# Designing a minibinder for nucleoside-triphosphatase EYP83_01485

The target is nucleoside-triphosphatase EYP83_01485 from the TACK group.

Target sequence: MINSKSMIKIFLTGPPGIGKTTCVLKIYETLTLYGYVVGGFVSKEMRKEGKRIGFKLINLFDRSEEVLADIYSKTHYKIGKYNVNLDGLNKFIDRLYPLENYDIIIIDEIGPMEMLSKKFKKLIQEIMLSDTPSIFTIHVSYANKIHEYFNTSRPNILYRLTRENREGMPLIIWMELQRHIKGKKNEK

Starting binder sequence: MTERDNGGFRERDLTRKDMIALVEDYAREISGDGDSAIDFYRVLRRFARDKFLRRLLRVFVRILRR

Predicted starting complex, target first:
Amino acid sequence: MINSKSMIKIFLTGPPGIGKTTCVLKIYETLTLYGYVVGGFVSKEMRKEGKRIGFKLINLFDRSEEVLADIYSKTHYKIGKYNVNLDGLNKFIDRLYPLENYDIIIIDEIGPMEMLSKKFKKLIQEIMLSDTPSIFTIHVSYANKIHEYFNTSRPNILYRLTRENREGMPLIIWMELQRHIKGKKNEK
Amino acid sequence: MTERDNGGFRERDLTRKDMIALVEDYAREISGDGDSAIDFYRVLRRFARDKFLRRLLRVFVRILRR
């Protein structure tokens, strides 16, 4: 069979608020403790006076931040009440390169706002074709069409995060990563 | 465990029983690799904050003692 272990791409989906970001941050923190160089980003809410006013992206390698969307800006693109900062998103994506710097890439999230960017779509395609083990969180609206959006035929894993399994999911994903990372080292 | 072919993706909706089985399989897979076993033990202890995760730790240790 083909050597698919060296190209593992793990997707994590589930309803909003189930804990996808928390799950990948636990994995990120553990990877960092073990000396892995982790690239990519996570998304976090911005809040003011208890109300959600937008979302920001945080680069996992250099900790730089960018506004993804908020309620104040005037932009060409709007998702619900949020105006999407497409120019800022594209510049933020540029700062993720070169992708070869990373042992592991984490992307949180493949979602409606990010998918407005052609550069983001190309980024995901490049990661999917790379030899770099990767973890993606993905909005439920895209989870059943991954191959259609990113033109992949290779076996990959899609986990659904639930209230029952969410405490164990970081461990399961860590385990799958180790199978592919250590299997690759053994082949050298 | 439940697996579906989702356009080239294997969808896994893992139950806790499935997770136990996966940890058992992994423990057997790495039983002859001391470095991997120590690393996974340390990660599992790091995560073992609740009853289920402590059960996964006990399952792992039981397999490695064989």
């Amino acid at each position: 069979m083909i050597n698919s272990k060296s190209m593992i791409k793990i997707f994590l989906t589930g309803p909003p608020g189930i804990g996808k970001t928390t799950c990948v941050l636990k994995i990120y923190e553990t990877l960092t403790l073990y000396g892995y160089v982790v690239g990519g980003f996570v998304s976090k809410e911005m809040r003011k006076e208890g109300k959600r006013i937008g979302f920001k992206l945080i680069n996992l390698f250099d900790r730089s931040e960018e506004v993804l969307a908020d309620i104040y800006s005037k932009t060409h693109y709007k998702i619900g009440k949020y105006n999407v900062n497409l120019d800022g998103l594209n510049k933020f994506i540029d700062r993720l390169y070169p992708l070869e710097n990373y042992d592991i890439i984490i992307i949180d999230e493949i979602g409606p706002m990010e998918m407005l960017s052609k550069k983001f779509k190309k980024l995901i395609q490049e990661i999917m074709l790379s030899d770099t083990p990767s973890i993606f969180t993905i909005h439920v609206s895209y989870a059943n069409k991954i191959h259609e959006y990113f033109n992949t035929s290779r076996p990959n894993i899609l986990y659904r995060l639930t209230r029952e399994n969410r405490e164990g999911m970081p461990l399961i994903i860590w385990m799958e990563l180790q199978r592919h990372i250590k299997g690759k080292k053994n082949e050298k | 465990m439940t697996e579906r072919d989702n356009g080239g993706f294997r969808e896994r909706d893992l139950t806790r029983k499935d997770m136990i089985a996966l940890v058992e399989d992994y423990a057997r897979e790495i039983s002859g690799d001391g470095d991997s076993a120590i690393d996974f033990y340390r990660v599992l202890r790091r995560f073992a904050r609740d009853k289920f995760l402590r059960r996964l730790l006990r399952v792992f240790v039981r397999i490695l003692r064989r």

All structures here are computed models, and all binding outcomes are predicted from them rather than measured.

## The helical contacts

Trial 1 makes the replacement F9D in the starting binder, our first working design. Phe9, in helix 1, rests against target Phe11, Ile146, Thr152 and Asn156. For predicted binding, F9D is inconsequential, and it is not kept. Asp9 gives up that packing for a hydrogen bond to target His147, which may compensate, or the ring may simply contribute little.

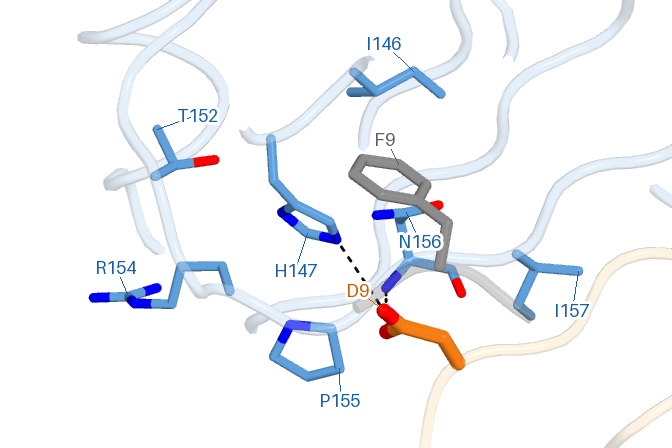
F9D near target Ile146, His147, Thr152 and Asn156, with the old side chain gray, the new one orange and target residues blue. These views use one predicted model apiece and draw its polar contacts as dashes; the text goes by what most predictions agree on, which may be fewer bonds.

In trial 2 the binder is changed by Y26M. Tyr26, in helix 2, lies against target Met175 and Arg179. What follows for predicted binding is a large impairment, so tyrosine stays. Met26 reaches the same partners, and binder Val23 also meets target Met175. The contacts alone do not explain the loss; perhaps a flat, rigid ring covers this surface better than a flexible chain.

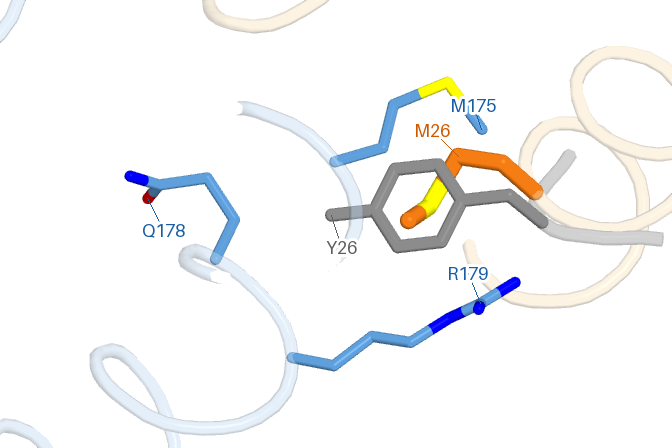
Y26M beside target Met175, Gln178 and Arg179.

Trial 3 tests R46G in helix 3, where Arg46 leans on target Leu33. If this replacement is applied, binding is expected to stay flat, and the working design is unchanged. Gly46 has no lasting contact with the target, suggesting that the packing on Leu33 is dispensable.

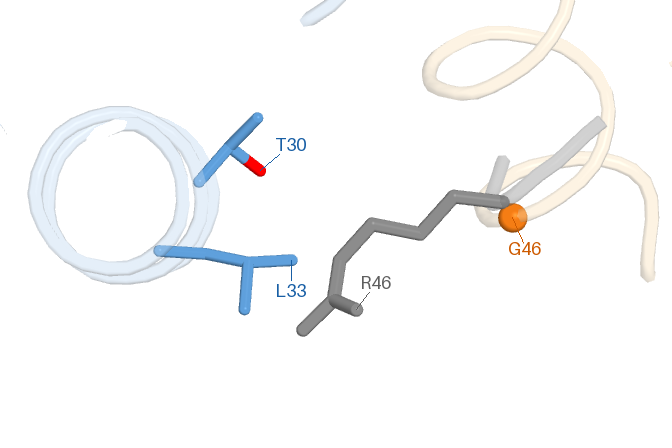
R46G beside target Thr30 and Leu33.

## Around the target's Glu164 and Glu167

Trial 4 combines L14F+R16K+Y26H+L44A. Binder Leu14 contacts target Tyr159 and Ile172, and its backbone bonds to Asn165. Binder Arg16 hydrogen-bonds to the backbone of target Glu164 and forms a salt bridge with Glu167. Binder Tyr26 covers target Met175 and Arg179, while binder Leu44 meets target Leu171. Relative to the working design, the set seems to strongly disfavor complex formation in the model, and it is dropped.

Phe14 loses the backbone bond, Lys16 only grazes target Glu164, and His26 no longer reaches target Arg179; Ala44 keeps its partner. A positive charge alone apparently does not secure the salt bridge, though no single replacement can be blamed.

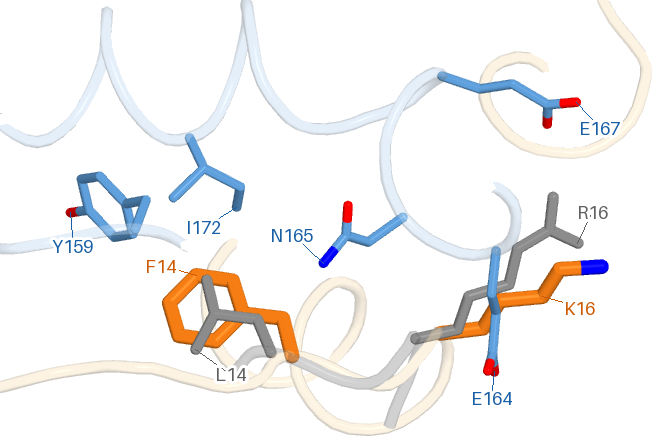
L14F+R16K with target Tyr159, Glu164, Asn165, Glu167 and Ile172.

Trial 5 introduces N6P+D13E+R16W+M19K. Binder Asn6 and Asp13 only brush the target, near His147 and Arg160 respectively. Binder Arg16 holds target Glu164 and Glu167, and binder Met19 nestles among target Asn165, Gly168, Met169 and Ile172. The prediction is a likely poorer binder than the working design, so the set is discarded.

Pro6 remains marginal, Glu13 settles against target Arg160 and Thr162, and Trp16 finds no stable partner. Lys19 trades much of its packing for hydrogen bonds to the backbone of target Asn165 and Glu167. The lost salt bridge and reduced nonpolar cover are both plausible costs.

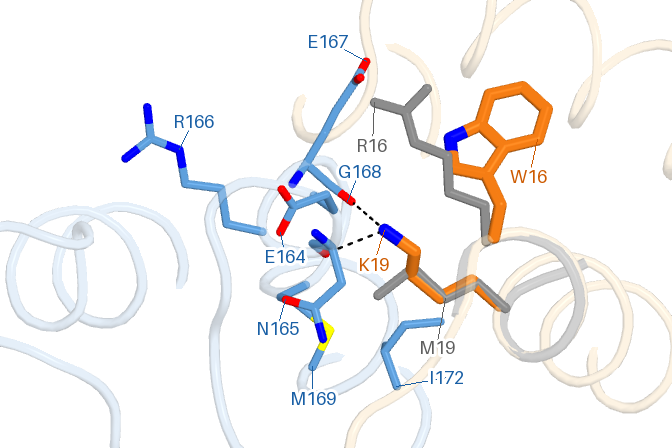
M19K+R16W with target Glu164, Asn165, Glu167, Met169 and Ile172.

Trial 6, R16S, changes only the arginine that engages target Glu164 and Glu167. With the working design as the baseline, it lowers predicted affinity, and Arg16 stays. Ser16 still hydrogen-bonds to target Glu164 but has no salt bridge, and binder Met19 slips off target Met169. This acidic patch probably favors arginine's combination of reach and charge.

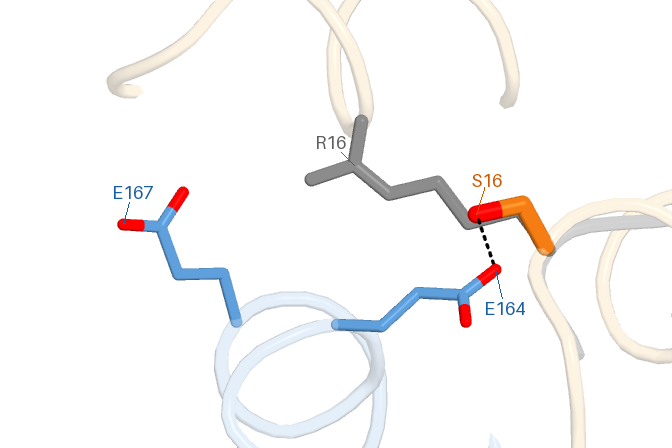
R16S beside target Glu164 and Glu167.

Trial 7 ranges more widely with F9H+L14A+F40Q+R42Y. Binder Phe9 sits by target Ile146 and its neighbors, and binder Leu14 spans target Tyr159 and Ile172. Binder Phe40 fits against target Leu171, Trp174 and Met175, whereas binder Arg42 hardly reaches target Tyr34. For predicted binding, the combination is very harmful, and it is rejected.

His9 hydrogen-bonds to target Asn156, and Tyr42 stays peripheral. Ala14 retains only target Tyr159, Gln40 exchanges its packing for a hydrogen bond to target Trp174, and binder Arg16 loses its salt bridge. The new polar bonds may not repay these losses, but the individual effects cannot be separated.

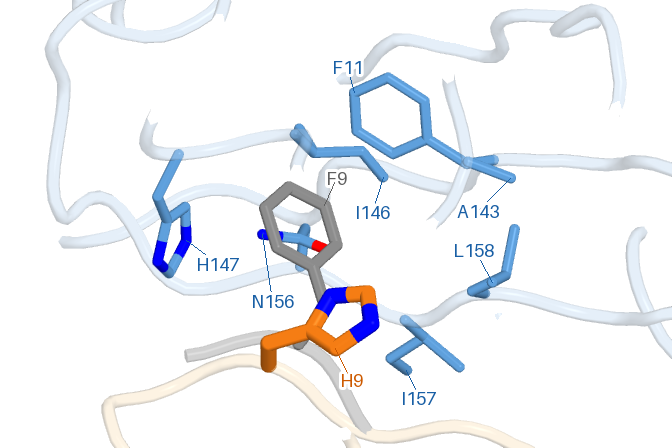
F9H with target Phe11, Ile146, Asn156 and Leu158.

In trial 8 the binder is changed by D50T. Asp50, in the loop after helix 3, sits close to target Glu167, and both are negatively charged. What follows for predicted binding is enhancement, and D50T enters the working design. Thr50 hydrogen-bonds to that glutamate and packs against it. The likely reason for the gain is that a neutral hydrogen-bond donor replaces a repelling charge.

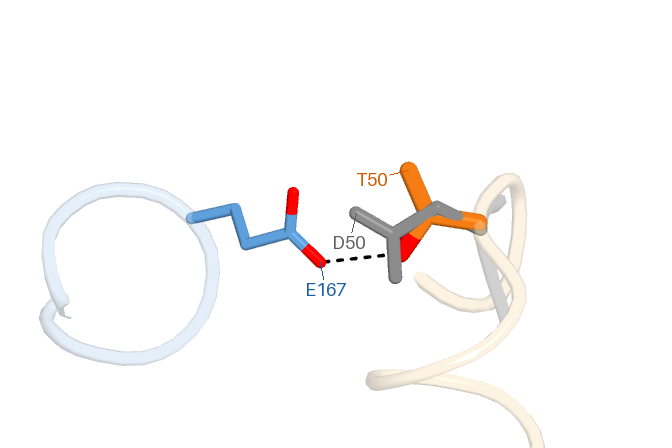
D50T beside target Glu167.

## The target's strand and neighboring helices

Trial 9 applies R12Y+R16H+Y26D+S36Q. Binder Arg12 pairs its backbone with that of target Leu158 and Arg160. Binder Arg16 bridges to target Glu167, binder Tyr26 covers target Met175 and Arg179, and binder Ser36 hydrogen-bonds to target Lys182. If these replacements are made, binding is expected to go down sharply, so none is kept.

Tyr12 preserves the backbone pairing. His16 holds target Glu164 but loses Glu167, and Gln36 touches target Lys182 without bonding. Asp26 gains a salt bridge to target Arg179, which seems insufficient to offset the combined losses.

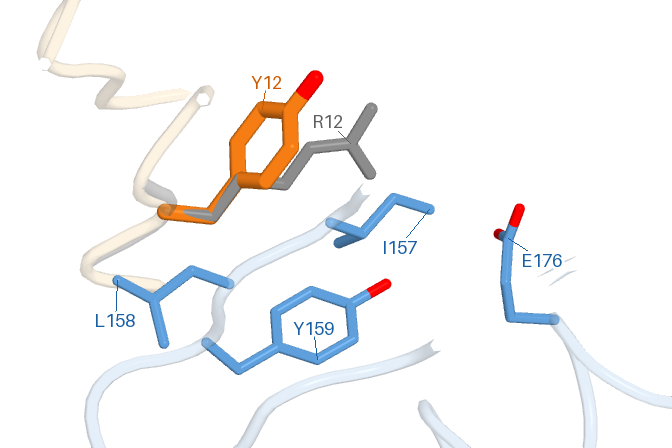
R12Y with target Ile157, Leu158, Tyr159 and Glu176.

Trial 10 tests R12Y+R16F+Y26S+V43Y. Binder Arg12, Arg16 and Tyr26 start with the contacts just described, and binder Val43 fits among target Thr30, Tyr34 and Trp174. Relative to the working design, the set seems to strongly disfavor the modeled complex, and it is set aside.

Tyr12 again keeps the pairing, but Phe16 disengages and Ser26 scarcely touches its partners. Tyr43 moves to target Lys26 and Glu29, and the binder shifts on the target. Tyrosine may be too large for the valine's site, although the other replacements confound that reading.

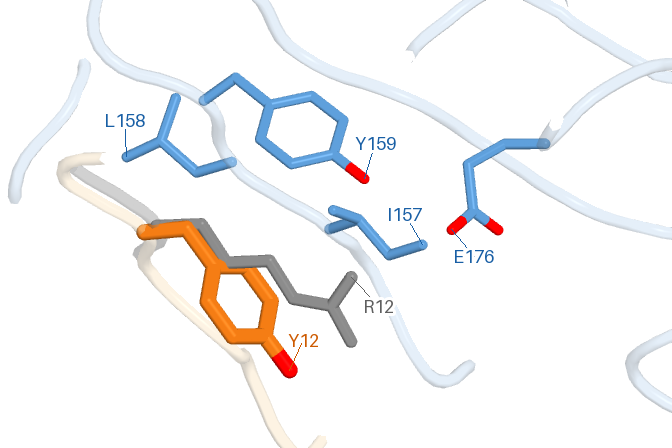
R12Y alongside target Ile157, Leu158, Tyr159 and Glu176.

Trial 11 brings G7H+E11A+R46K+L56M. Binder Glu11 rests on target Leu158 and binder Arg46 on target Leu33. Binder Gly7 and Leu56 only skim target His147 and Leu171, respectively. The prediction is a likely better binder than the working design, and all four replacements are carried forward.

Ala11 contacts target Leu158 and Arg160, and binder Asp13 gains a salt bridge to that arginine. His7 makes no steady contact, Lys46 and Met56 touch only lightly, and binder Phe9 and Arg10 lose some contacts. A better fit of the loop around target Arg160 could explain the gain, but no replacement is tested alone.

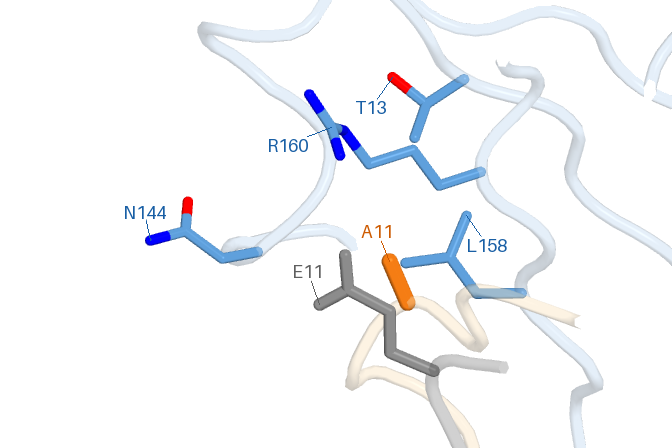
E11A with target Thr13, Asn144, Leu158 and Arg160.

## The surface along the target's Leu171 and Met175

Trial 12 makes F47Y in helix 3, where Phe47 lies against target Lys26 and Leu171. With the working design as the baseline, predicted affinity stays level, and Phe47 is retained. Tyr47 hydrogen-bonds to target Thr30 in place of the earlier packing, apparently an even exchange.

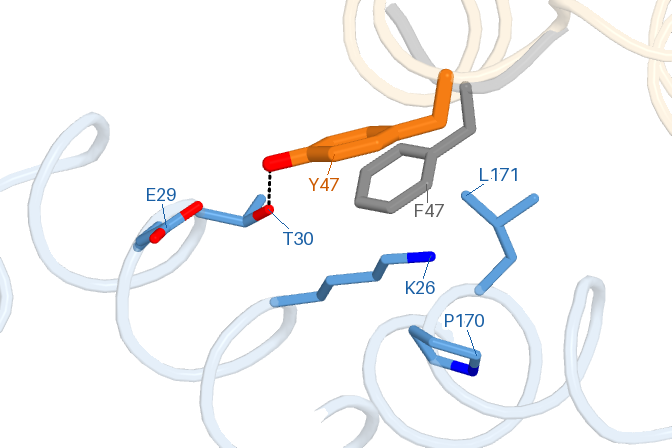
F47Y with target Lys26, Thr30, Pro170 and Leu171.

Trial 13 tests L53T in helix 4, where Leu53 contacts target Glu167. For predicted binding, the replacement is inconsequential, and it is not adopted. Thr53 keeps that contact and adds target Leu171. Binder Met56 settles onto target Gly168 and Leu171, while binder Phe52 leaves target Glu167, so the gains and losses may cancel.

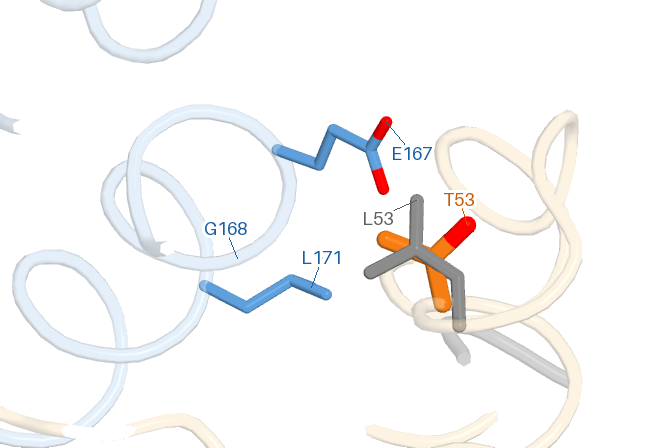
L53T beside target Glu167, Gly168 and Leu171.

In trial 14 the binder is changed by Y26F, removing only the hydroxyl from the ring that covers target Met175 and Arg179. What follows for predicted binding is impairment, so Tyr26 stays. Phe26 keeps those partners and adds target Gln178, so the contacts do not account for the decline. Because it is milder than with methionine, both the ring and the hydroxyl probably contribute.

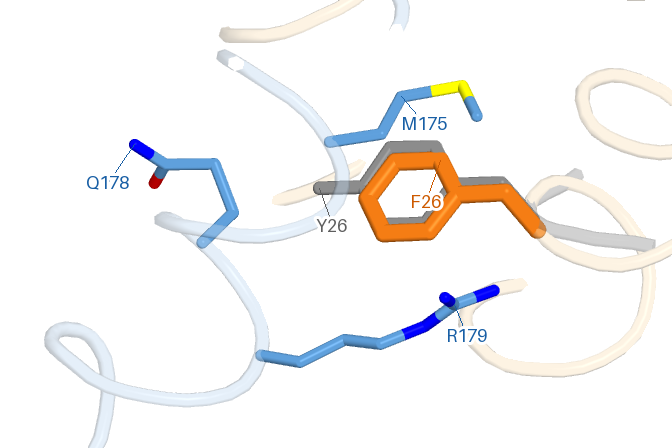
Y26F beside target Met175, Gln178 and Arg179.

## The paired strand and the interface rim

Trial 15 makes R12A. Binder Arg12 lies on target Tyr159, with its backbone bonded to target Leu158 and Arg160. If the side chain is shortened this way, binding is expected to stay flat, and the working design keeps arginine. Ala12 preserves all these contacts, which suggests that the position works mainly through its backbone.

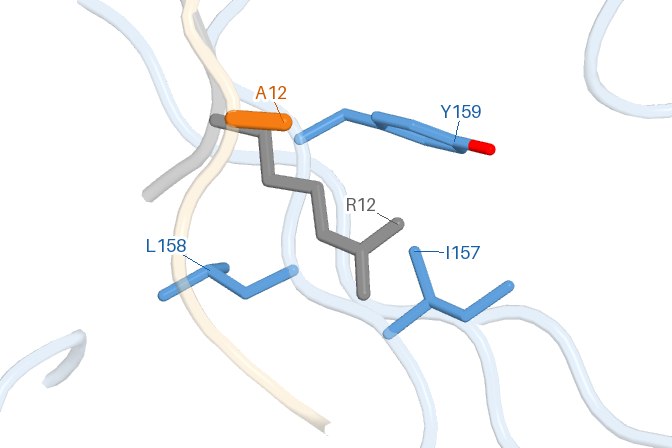
R12A beside target Ile157, Leu158 and Tyr159.

Trial 16 combines F9Y+R16M+D35P+F47S. Binder Phe9 now rests on target Ile146 and His147, and binder Arg16 engages target Glu164 and Glu167. Binder Asp35 grazes target Lys182, and binder Phe47 meets target Lys26 and Leu171. Relative to the working design, the set is predicted to strongly disfavor complex formation, and it is dropped.

The model cannot place this binder reliably, so its new contacts are unknown. Removing the charge at binder position 16 and the ring at 47 may contribute, but that is conjecture.

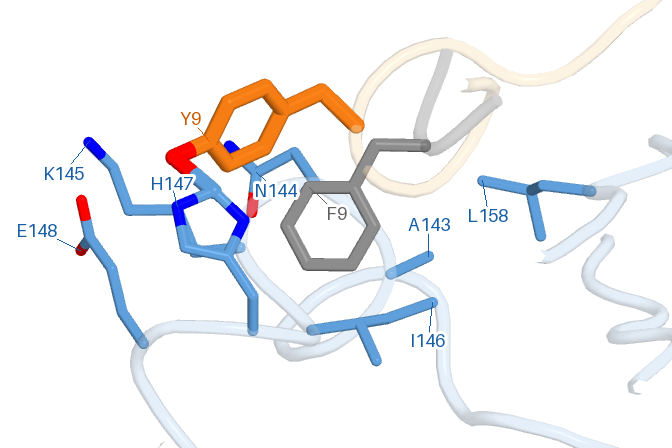
F9Y with target Ala143, Ile146, His147 and Leu158.

Trial 17 applies A11Y+R12E+R16A+D35W. Binder Ala11 and Arg12 lie along target Leu158 to Arg160, binder Arg16 holds the acidic patch, and binder Asp35 just reaches target Lys182. The prediction is a likely much poorer binder than the working design, which stands unchanged.

Tyr11 adds a hydrogen bond to target Arg160, Glu12 keeps the backbone pairing, and Trp35 merely brushes target Asn186. Ala16 has no stable contact. That loss is consistent with the R16S result, though the other replacements may share the cost.

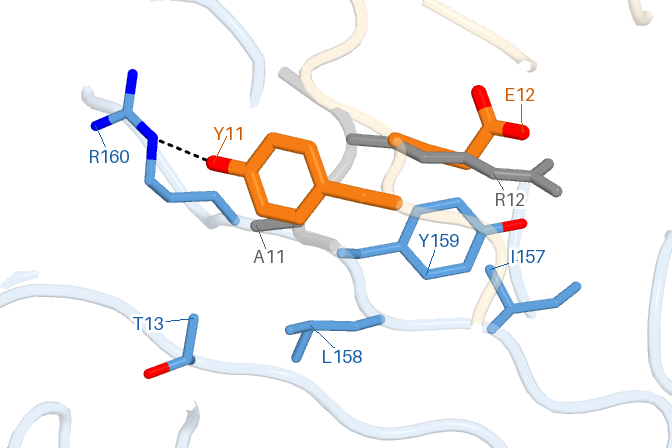
R12E+A11Y with target Ile157, Leu158, Tyr159 and Arg160.

## The whole interface

The best design overall carries G7H+E11A+R46K+D50T+L56M, from trials 8 and 11. It is predicted to bind better than the start, and its interface is modeled with confidence.

Final binder sequence: MTERDNHGFRARDLTRKDMIALVEDYAREISGDGDSAIDFYRVLRKFARTKFLRRMLRVFVRILRR

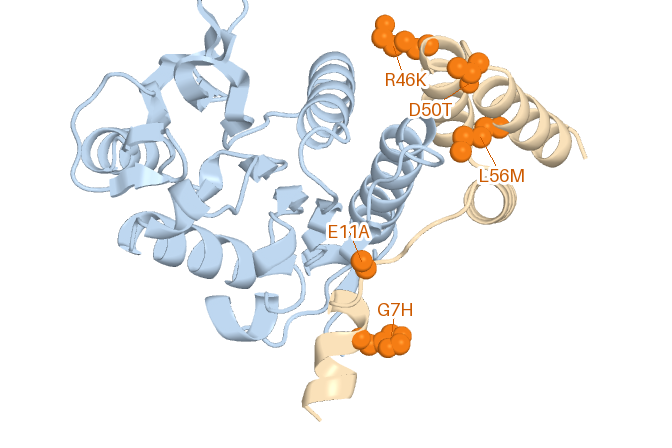
The final complex, with the target pale blue, the binder pale orange and side chains that differ from the start shown as orange spheres.

Single replacements give the clearest lessons. The predictions favor arginine at binder position 16, reaching target Glu164 and Glu167, and tyrosine at binder position 26, covering target Met175 and Arg179. At binder position 50, they favor neutral, hydrogen-bonding threonine beside target Glu167.

The models also support a nonpolar face of binder Leu14, Met19, Leu22, Phe40, Val43 and Leu44 against target Leu171, Ile172, Trp174 and Met175, though this rests on contacts and combined replacements. Binder position 12 supplies backbone pairing to the target's strand and needs no large side chain, while neighboring Ala11 and Asp13 meet target Arg160. Binder positions 9, 46, 47 and 53 tolerate the single replacements tried.

The predictions argue against placing an acidic side chain beside target Glu167, giving up binder Arg16, or replacing binder Tyr26 even with phenylalanine. More tentatively, they favor keeping the nonpolar face intact over trading its packing for hydrogen bonds.